The target is the probable chemoreceptor glutamine deamidase CheD from Pseudomonadaceae, possibly a single domain of it: MKGETAGAIAATRYFDPDFQLPAVKVLPGEFYATAEDQVLVAVLGSCIAVCLFDAQRGIGGMNHFLLPDPGPGSGMASAATHHGVRIMEQLSEDLLRLGARRHQLEAKVFGAGNLPHELLRHDTTLRTVEFIHSYLDTEGITLLAEDVMGAEARKVYVFPSSGKVLVKKFKSLHNDTILQRELEYMLYLKRGEALGPYDLFEE

The starting binder is a nanobody, numbered sequentially along its chain: QVQLVETGGGLVQPGGSLRLSCTASGFTFSKSSMTWYRQAPGKQRELVAVIWARTGYTNYTDSVRGRFTISRDNTKNMVYLQMNSLKPEDTAVYYCNVVSNNSWGQGTQVTVSS

Co-folded model of the target and the binder:
């Protein structure tokens, strides 16, 4: 059951004519790692994308997630943290399988828009960003760049072979698909929390 | 358990400046990310600024970017909000908080009026 609440490997593929590259769309709750010359694409409302790169080896990837709500009771806060750790480990472990080296990994972080969501607590995006900062620091992963918060949605194009990321900001008011996909992901997270508390990793 | 005391509010003319202070206790301040929120009459409380404990980076809501600066002093357990180029729409009660805390202090009133 632990792995069932973790991220899934992104499966949506297409050819991007503007970049002349194969593309992988990374939806909420998904991740993807690659050593191939391709672009990873995510549209971020309130969710966050963590991009990890071994730039020396041209290997990189991206996830797309939020921490679940801690629920009623203090024990669920550690369950949310454990979920975040699994999401990050899924991405990093795939990068290592492709030949990336742990001490070479560097990060770029995007998203966490302050968009209205009836299912989000006021601090969900802040907790997710704080978790990411704590995780990167504990794991010794350098944060190279961050573009989080604000009132706009983001479309990110990640080029794993170079570590380059392009960010386009836009108003999400006319794109109900972003809201719907994030809502479905948040409902999925709520159901996965029924398994009980997790152990704390830190003081 | 968490205690938050906001000070430094007042009446100021448009274009003026104020510096808010927040004294915080009941948690390990130096390891905690700190925020400022504000609530105008008849509106929901909104996030204004955050200073992240681990990176020291700051983020702001769009309407205050470039005018407001959040900072902290870990030796005094204090967080600050420097507010420059104040506008009437900045009129609100301002609250500090720590990320993940659901309790609020009394706040400090900022009124920008000609």
């Amino acid at each position: 059951m632990k792995g069932e609440t973790a991220g899934a490997i992104a499966a949506t593929r297409y050819f991007d004519p503007d970049f002349q590259l194969p593309a992988v769309k990374v939806l909420p709750g998904e991740f993807y790692a690659t050593a191939e010359d391709q672009v990873l694409v995510a549209v971020l409302g309130s969710c966050i994308a963590v991009c990890l790169f071994d730039a020396q080896r041209g290997i990189g990837g991206m996830n797309h997630f939020l921490l679940p709500d801690p629920g009623p009771g203090s024990g669920m806060a550690s369950a949310a943290t454990h979920h975040g750790v699994r999401i990050m480990e899924q991405l990093s472990e795939d990068l290592l399988r492709l030949g990336a080296r742990r001490h070479q990994l560097e990060a770029k972080v995007f998203g966490a828009g302050n968009l209205p969501h009836e299912l989000l607590r006021h601090d969900t995006t802040l907790r997710t960003v704080e978790f990411i900062h704590s995780y990167l620091d504990t794991e010794g992963i350098t944060l190279l760049a961050e573009d989080v918060m604000g009132a706009e949605a983001r479309k990110v194009y990640v080029f794993p072979s170079s570590g380059k990321v392009l960010v386009k900001k836009f108003k999400s008011l006319h794109n109900d698909t972003i809201l719907q996909r994030e809502l479905e992901y948040m409902l999925y997270l709520k159901r996965g929390e029924a398994l009980g508390p997790y152990d704390l990793f830190e003081e | 358990q968490v205690q938050l005391v906001e000070t430094g509010g007042g009446l100021v003319q448009p274009g003026g400046s104020l510096r808010l202070s927040c004294t915080a206790s009941g948690f390990t301040f130096s390891k905690s990310s700190m925020t400022w929120y504000r609530q105008a009459p008849g509106k929901q409380r909104e996030l204004v600024a955050v200073i992240w404990a681990r990176t020291g980076y700051t983020n702001y809501t769009d309407s205050v970017r470039g005018r407001f600066t959040i900072s902290r002093d870990n030796t005094k357990n204090m967080v600050y909000l420097q507010m420059n180029s104040l506008k009437p729409e900045d009129t609100a009660v301002y609250y500090c908080n720590v990320v993940s805390n659901n309790s609020w202090g009394q706040g400090t009133q900022v009124t920008v009026s000609s």

Every structure and binding outcome described here is a computational prediction, not a measurement.

The first mutant changes valine 99 to arginine in the binder's CDR3, where the valine packs against Leu126, Arg127 and Glu130 on a target helix. Its predicted hold on the target is far weaker, and no reliable pose emerges. Arginine is probably too long for this site, and it brings a positive charge near the target's Arg127. The starting design remains the parent, the best design so far, on which each mutant is built.

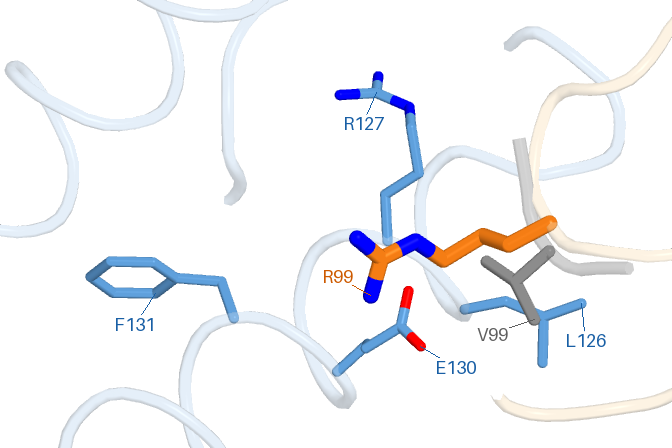
Valine 99 to arginine, overlaid on the parent's pose near Leu126, Arg127 and Glu130, with the old side chain gray, the new one orange and the target's residues blue. These views use one predicted model apiece and draw its polar contacts as dashes; some don't hold up in repeat predictions, and the text doesn't count them.

In CDR1, serine 32 to phenylalanine is paired with serine 33 to glutamine. Ser32 only grazes the target's Glu130, while Ser33 hydrogen-bonds to it through both backbone and side chain. The predicted affinity declines sharply, with no dependable placement of the binder. Either larger residue could crowd the close approach to Glu130.

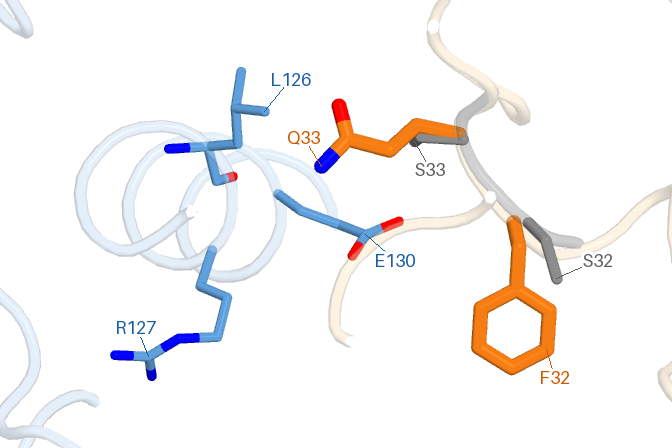
Serine 32 to phenylalanine and serine 33 to glutamine, overlaid on the parent's pose beside target Leu126, Arg127 and Glu130.

The next mutant combines serine 33 to aspartate with threonine 55 to leucine in CDR2. The serine bonds to the target's Glu130, and the threonine rests on its His133. With these changes included, the binder is expected to underperform the parent. Asp33 sets one negative charge beside another, Leu55 merely brushes the target's Asp137, and the binder's Arg54 loses its packing on His133 and its hydrogen bond to Ser134. Charge repulsion is a plausible cause, though both changes may contribute.

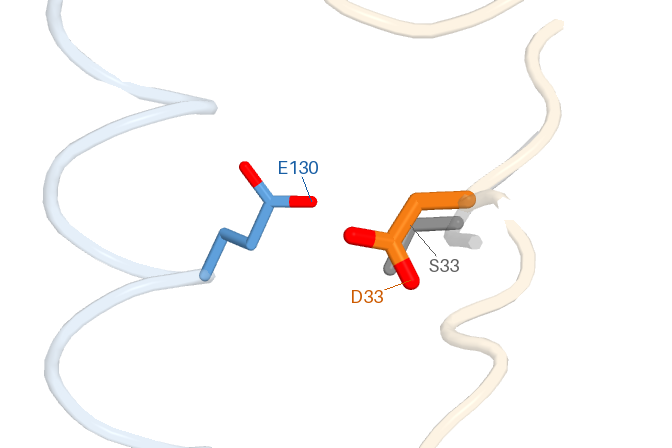
Serine 33 to aspartate, beside target Glu130.

A single change is made to the binder: serine 33 to tyrosine, again at the partner of the target's Glu130. The predicted outcome is a large decline, and the complex cannot be modelled with confidence. Tyrosine keeps a hydroxyl, but carries it on a long aromatic side chain that probably cannot fit where serine does.

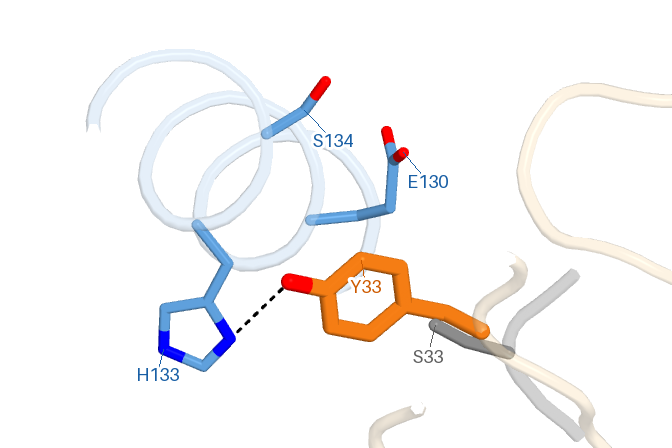
Serine 33 to tyrosine, near target Glu130, His133 and Ser134.

Serine 100 to glycine removes a CDR3 side chain that lies against the target's Arg127. In this mutant, the modelled hold on the target is stronger. The Gly100 backbone hydrogen-bonds to the target's Asp123, and Tyr37 in the binder's framework gains a hydrogen bond to the backbone of the target's His122. Glycine's small size and flexibility may let the loop settle closer. This mutant becomes the parent.

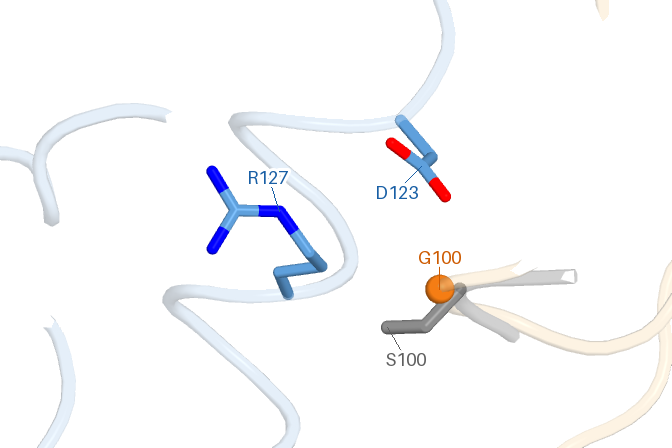
Serine 100 to glycine, with target Asp123 and Arg127.

Arginine 54 to valine comes together with valine 99 to isoleucine. In CDR2, Arg54 packs on the target's His133 and Ser134, hydrogen-bonds to Ser134 and forms a salt bridge with Asp137. Val99 lies on the target's Leu126, Arg127 and Glu130. The predicted affinity improves. Val54 packs against His133 and Asp137, and Ile99 keeps the same partners as valine. Compact nonpolar packing may make up for the lost salt bridge, although neither change can be credited alone. Both are carried forward.

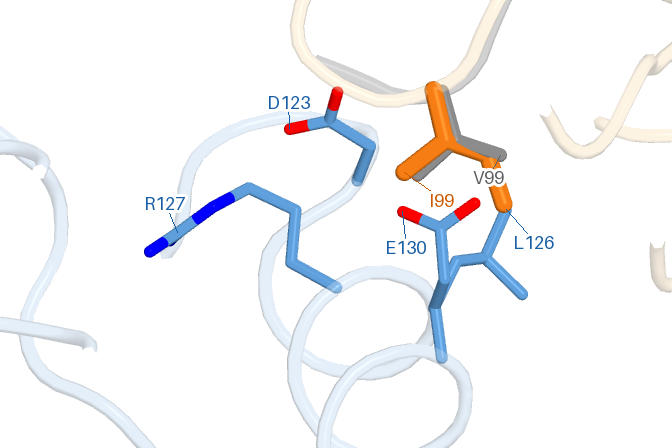
Valine 99 to isoleucine, among target Asp123, Leu126, Arg127 and Glu130.

Threonine 55 to aspartate alters the other CDR2 residue resting on the target's His133. With aspartate included, the binder is expected to fall far short of the parent, and it finds no convincing pose. Aspartate lacks threonine's methyl group and brings a charge that may be costly to bury near the target's Leu143.

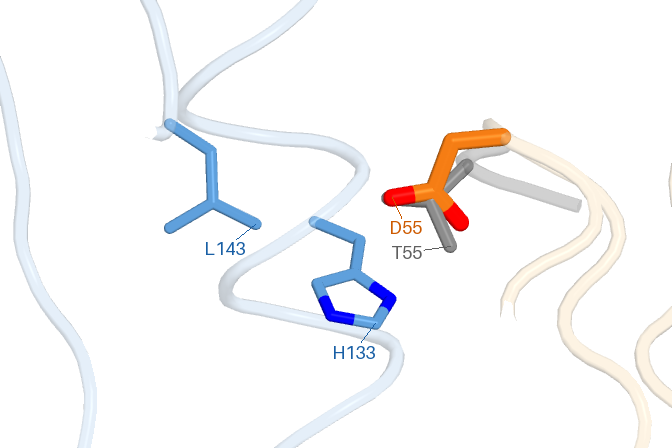
Threonine 55 to aspartate, overlaid on the parent's pose near target His133 and Leu143.

Farther along CDR2, the change is tyrosine 57 to serine, removing a ring that packs on Glu146 in a target strand. The predicted outcome is an improvement. Ser57 makes only glancing contact with Glu146 and nothing new appears, so the contacts do not explain the gain. This mutant is the new parent.

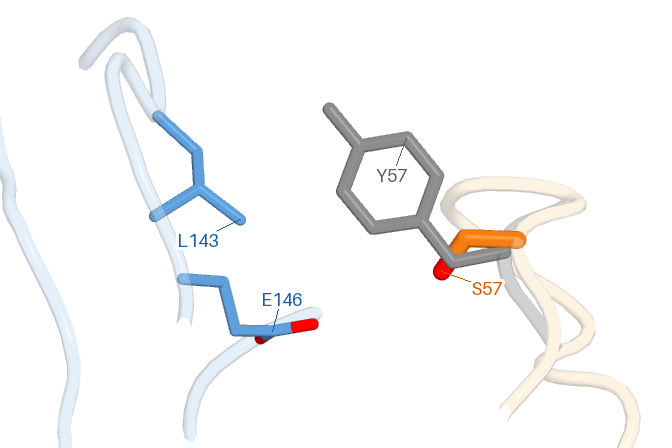
Tyrosine 57 to serine, with target Leu143 and Glu146.

Isoleucine 99 to phenylalanine replaces the branched side chain lying on the target's Leu126, Arg127 and Glu130. The mutant's computed hold on the target is much weaker, and its placement is uncertain. Nonpolar character alone seems insufficient here, probably because a rigid ring needs more room than the helix surface allows.

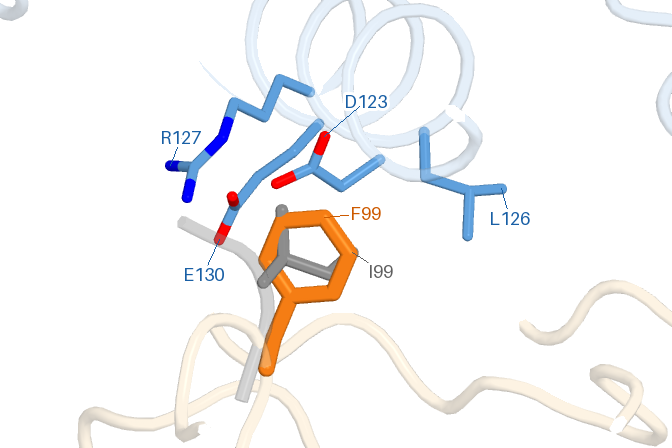
Isoleucine 99 to phenylalanine, near target Asp123, Leu126, Arg127 and Glu130.

Threonine 55 to asparagine is combined with isoleucine 99 to leucine, affecting the contacts with the target's His133 and with its Leu126, Arg127 and Glu130, respectively. The predicted affinity declines steeply. Leu99 retains those partners, but Asn55 only skims the target's His133 and Leu143. The binder's Asn102 gains a hydrogen bond to the target's Arg121, while two backbone hydrogen bonds disappear, from binder Ser33 to Glu130 and from binder Asn101 to His122. Both changes remove a branch at the beta carbon, and either could disturb the fit.

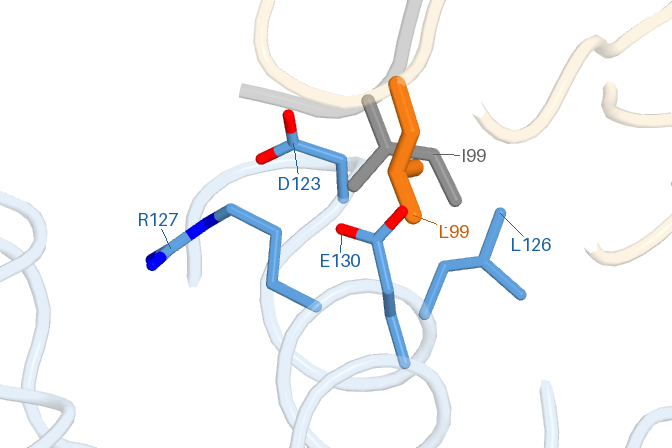
Isoleucine 99 to leucine, among target Asp123, Leu126, Arg127 and Glu130.

Isoleucine 99 to arginine places a charged residue at the same contact with the target's Leu126, Arg127 and Glu130. As long as arginine is included, the binder is predicted to trail the parent badly, with no trustworthy pose. The nearby acidic groups apparently cannot compensate for its length and the loss of compact packing.

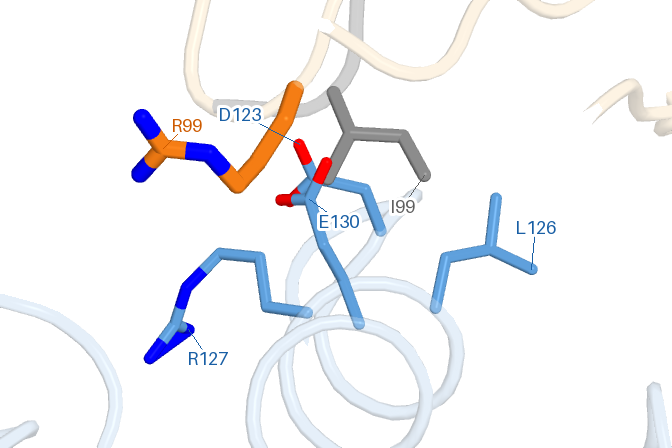
Isoleucine 99 to arginine, overlaid on the parent's pose near target Asp123, Leu126, Arg127 and Glu130.

Two changes are made to the binder: threonine 55 to serine and asparagine 97 to histidine. Thr55 packs on the target's His133, and Asn97 in CDR3 lightly touches its His122. The predicted outcome is a large decline, leaving the binding mode unresolved. The missing methyl at 55 or the added ring at 97 could be responsible.

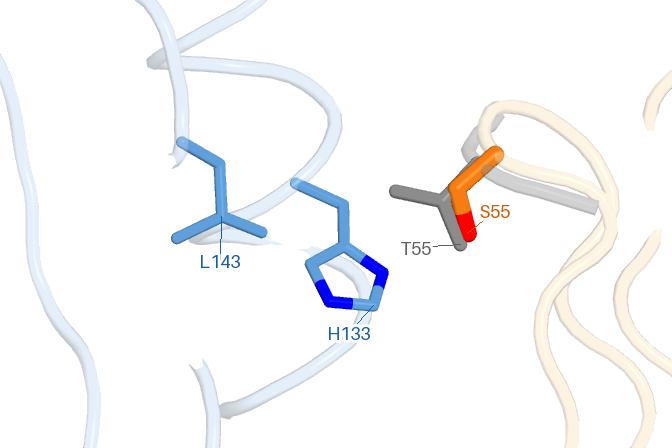
Threonine 55 to serine, overlaid on the parent's pose near target His133 and Leu143.

Valine 54 to arginine and isoleucine 99 to valine restore two starting residues. Val54 lies against the target's His133 and Asp137, and Ile99 against its Leu126, Arg127 and Glu130. The mutant's modelled hold on the target is essentially unchanged. Arg54 recovers the salt bridge with Asp137 and Val99 keeps the same partners, while the binder's Tyr37 and Asn101 lose their hydrogen bonds to the target's His122. Gains and losses may cancel, so the earlier advantage of Val54 with Ile99 looks modest or dependent on context. The parent is retained.

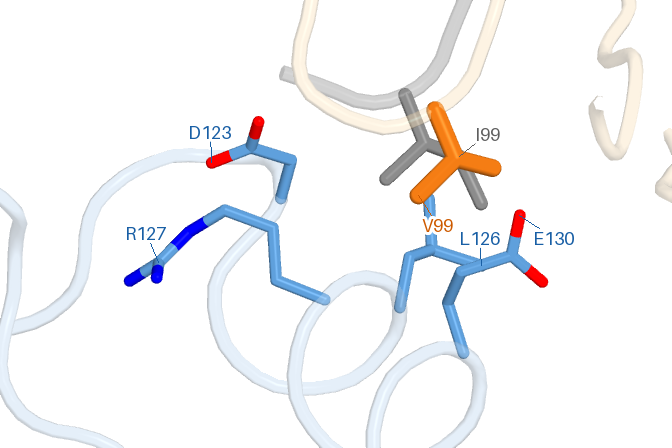
Isoleucine 99 to valine, with target Asp123, Leu126, Arg127 and Glu130.

Valine 54 to serine puts a small polar residue in place of the one packing on the target's His133 and Asp137. The computed affinity declines greatly. Ser54 hardly reaches the target's His133 and Ser134, and a new hydrogen bond from binder Asn102 to target Arg121 does not make up the difference. The position seems to need enough carbon surface to cover His133, which both valine and arginine supply.

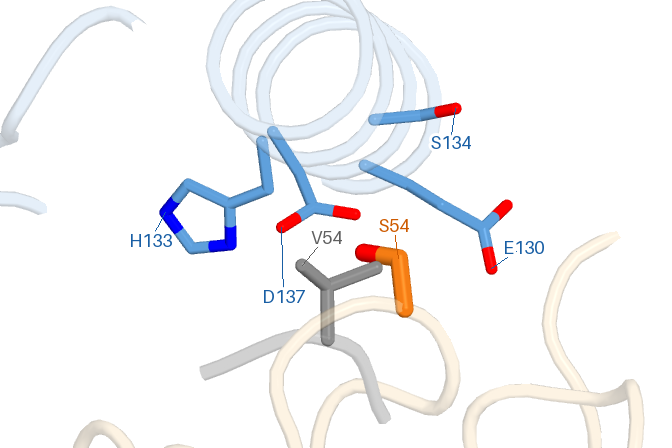
Valine 54 to serine, near target Glu130, His133, Ser134 and Asp137.

Threonine 35 to tryptophan enlarges a CDR1 residue that just touches the target's Leu126. With tryptophan included, the binder is expected to underperform the parent by a wide margin. It adopts a different pose, with Trp35 against the target's Leu119. The large ring probably cannot be accommodated in the original arrangement.

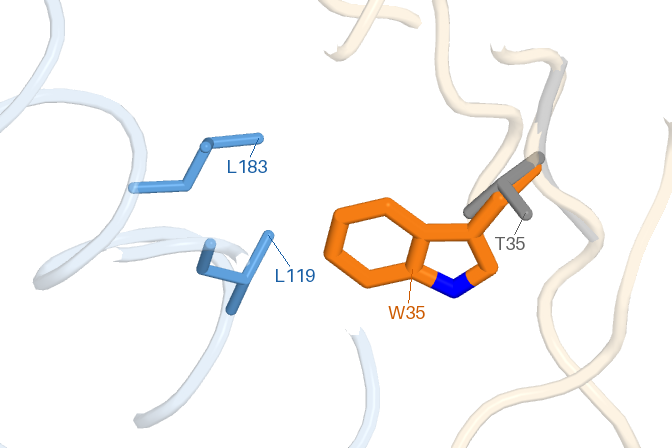
Threonine 35 to tryptophan, with the parent overlaid on the new pose near target Leu119 and Leu183.

CDR2 takes two changes: valine 54 to tyrosine, at the contact with the target's His133 and Asp137, and serine 57 to valine, at the slight contact with its Glu146. The predicted outcome is a decline. Tyr54 keeps both partners and adds packing and a hydrogen bond with the target's Ser134, while Val57 has no consistent contact. The contacts do not readily explain the loss, and either change could cause it.

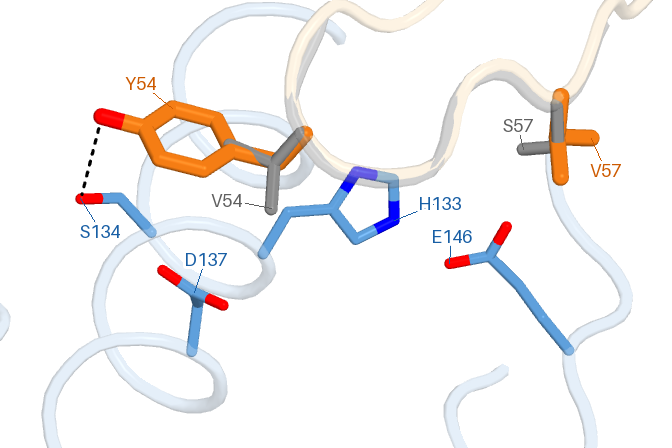
Valine 54 to tyrosine and serine 57 to valine, with target His133, Ser134, Asp137 and Glu146.

Threonine 55 to proline accompanies serine 57 to threonine, at residues that respectively rest on the target's His133 and graze its Glu146. In this mutant, the predicted hold on the target is far weaker, and no pose can be assigned with confidence. Proline may distort the CDR2 backbone, though the change at 57 cannot be ruled out.

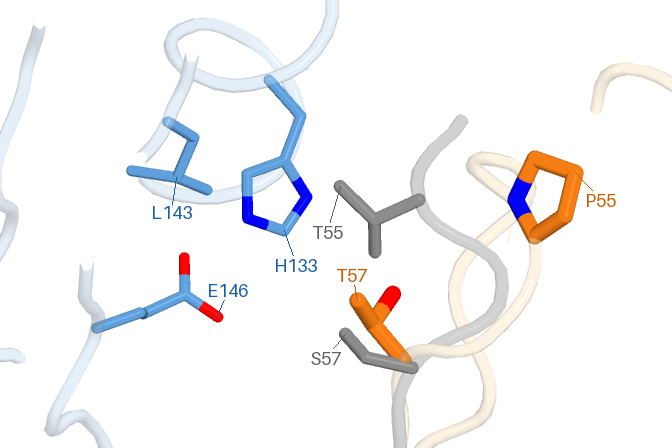
Threonine 55 to proline and serine 57 to threonine, overlaid on the parent's pose near target His133, Leu143 and Glu146.

The best design overall carries arginine 54 to valine, tyrosine 57 to serine, valine 99 to isoleucine and serine 100 to glycine. It has a confidently modelled interface and is predicted to bind far better than the starting nanobody. Its sequence is: QVQLVETGGGLVQPGGSLRLSCTASGFTFSKSSMTWYRQAPGKQRELVAVIWAVTGSTNYTDSVRGRFTISRDNTKNMVYLQMNSLKPEDTAVYYCNVIGNNSWGQGTQVTVSS

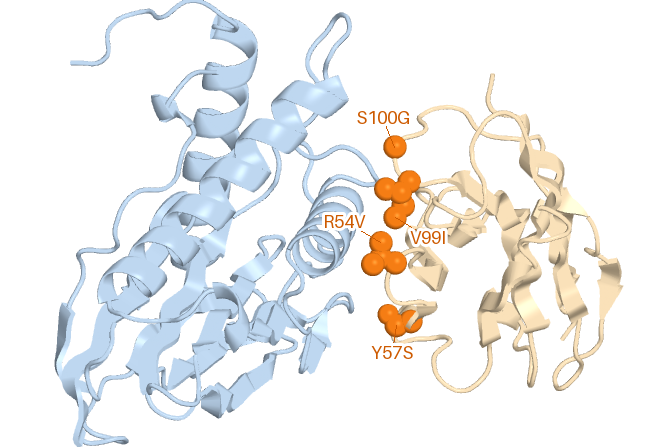
The whole final complex, with the target pale blue, the binder pale orange and the side chains that differ from the start as orange spheres.

Against CheD, the predictions favor a close fit along the helix running from Leu126 to Asp137. The binder's Trp52 lies across the target's Leu126, Val129, Glu130 and His133, and its Ser33 hydrogen-bonds to Glu130. On one flank, the binder's Tyr37, Asn101 and Trp104 engage the target's His122. On the other, its Leu47, Val50 and Asn59 pack on the target's Met149. Of these binder positions, only 33 is varied here, and serine is preferred.

Elsewhere on the binder, the predictions favor a compact, beta-branched nonpolar residue at 99, either isoleucine or valine, and glycine at 100, whose backbone reaches the target's Asp123. Position 54 does well with valine or arginine packed on the target's His133, and a salt bridge to Asp137 appears optional. Threonine is best kept at 55, although only aspartate is tried there on its own. At 57, serine is favored over tyrosine.

The predictions argue against large rings at binder positions 33, 35 and 99, arginine at 99, serine at 54, aspartate at 55 and, less certainly, a negative charge at 33 facing the target's Glu130.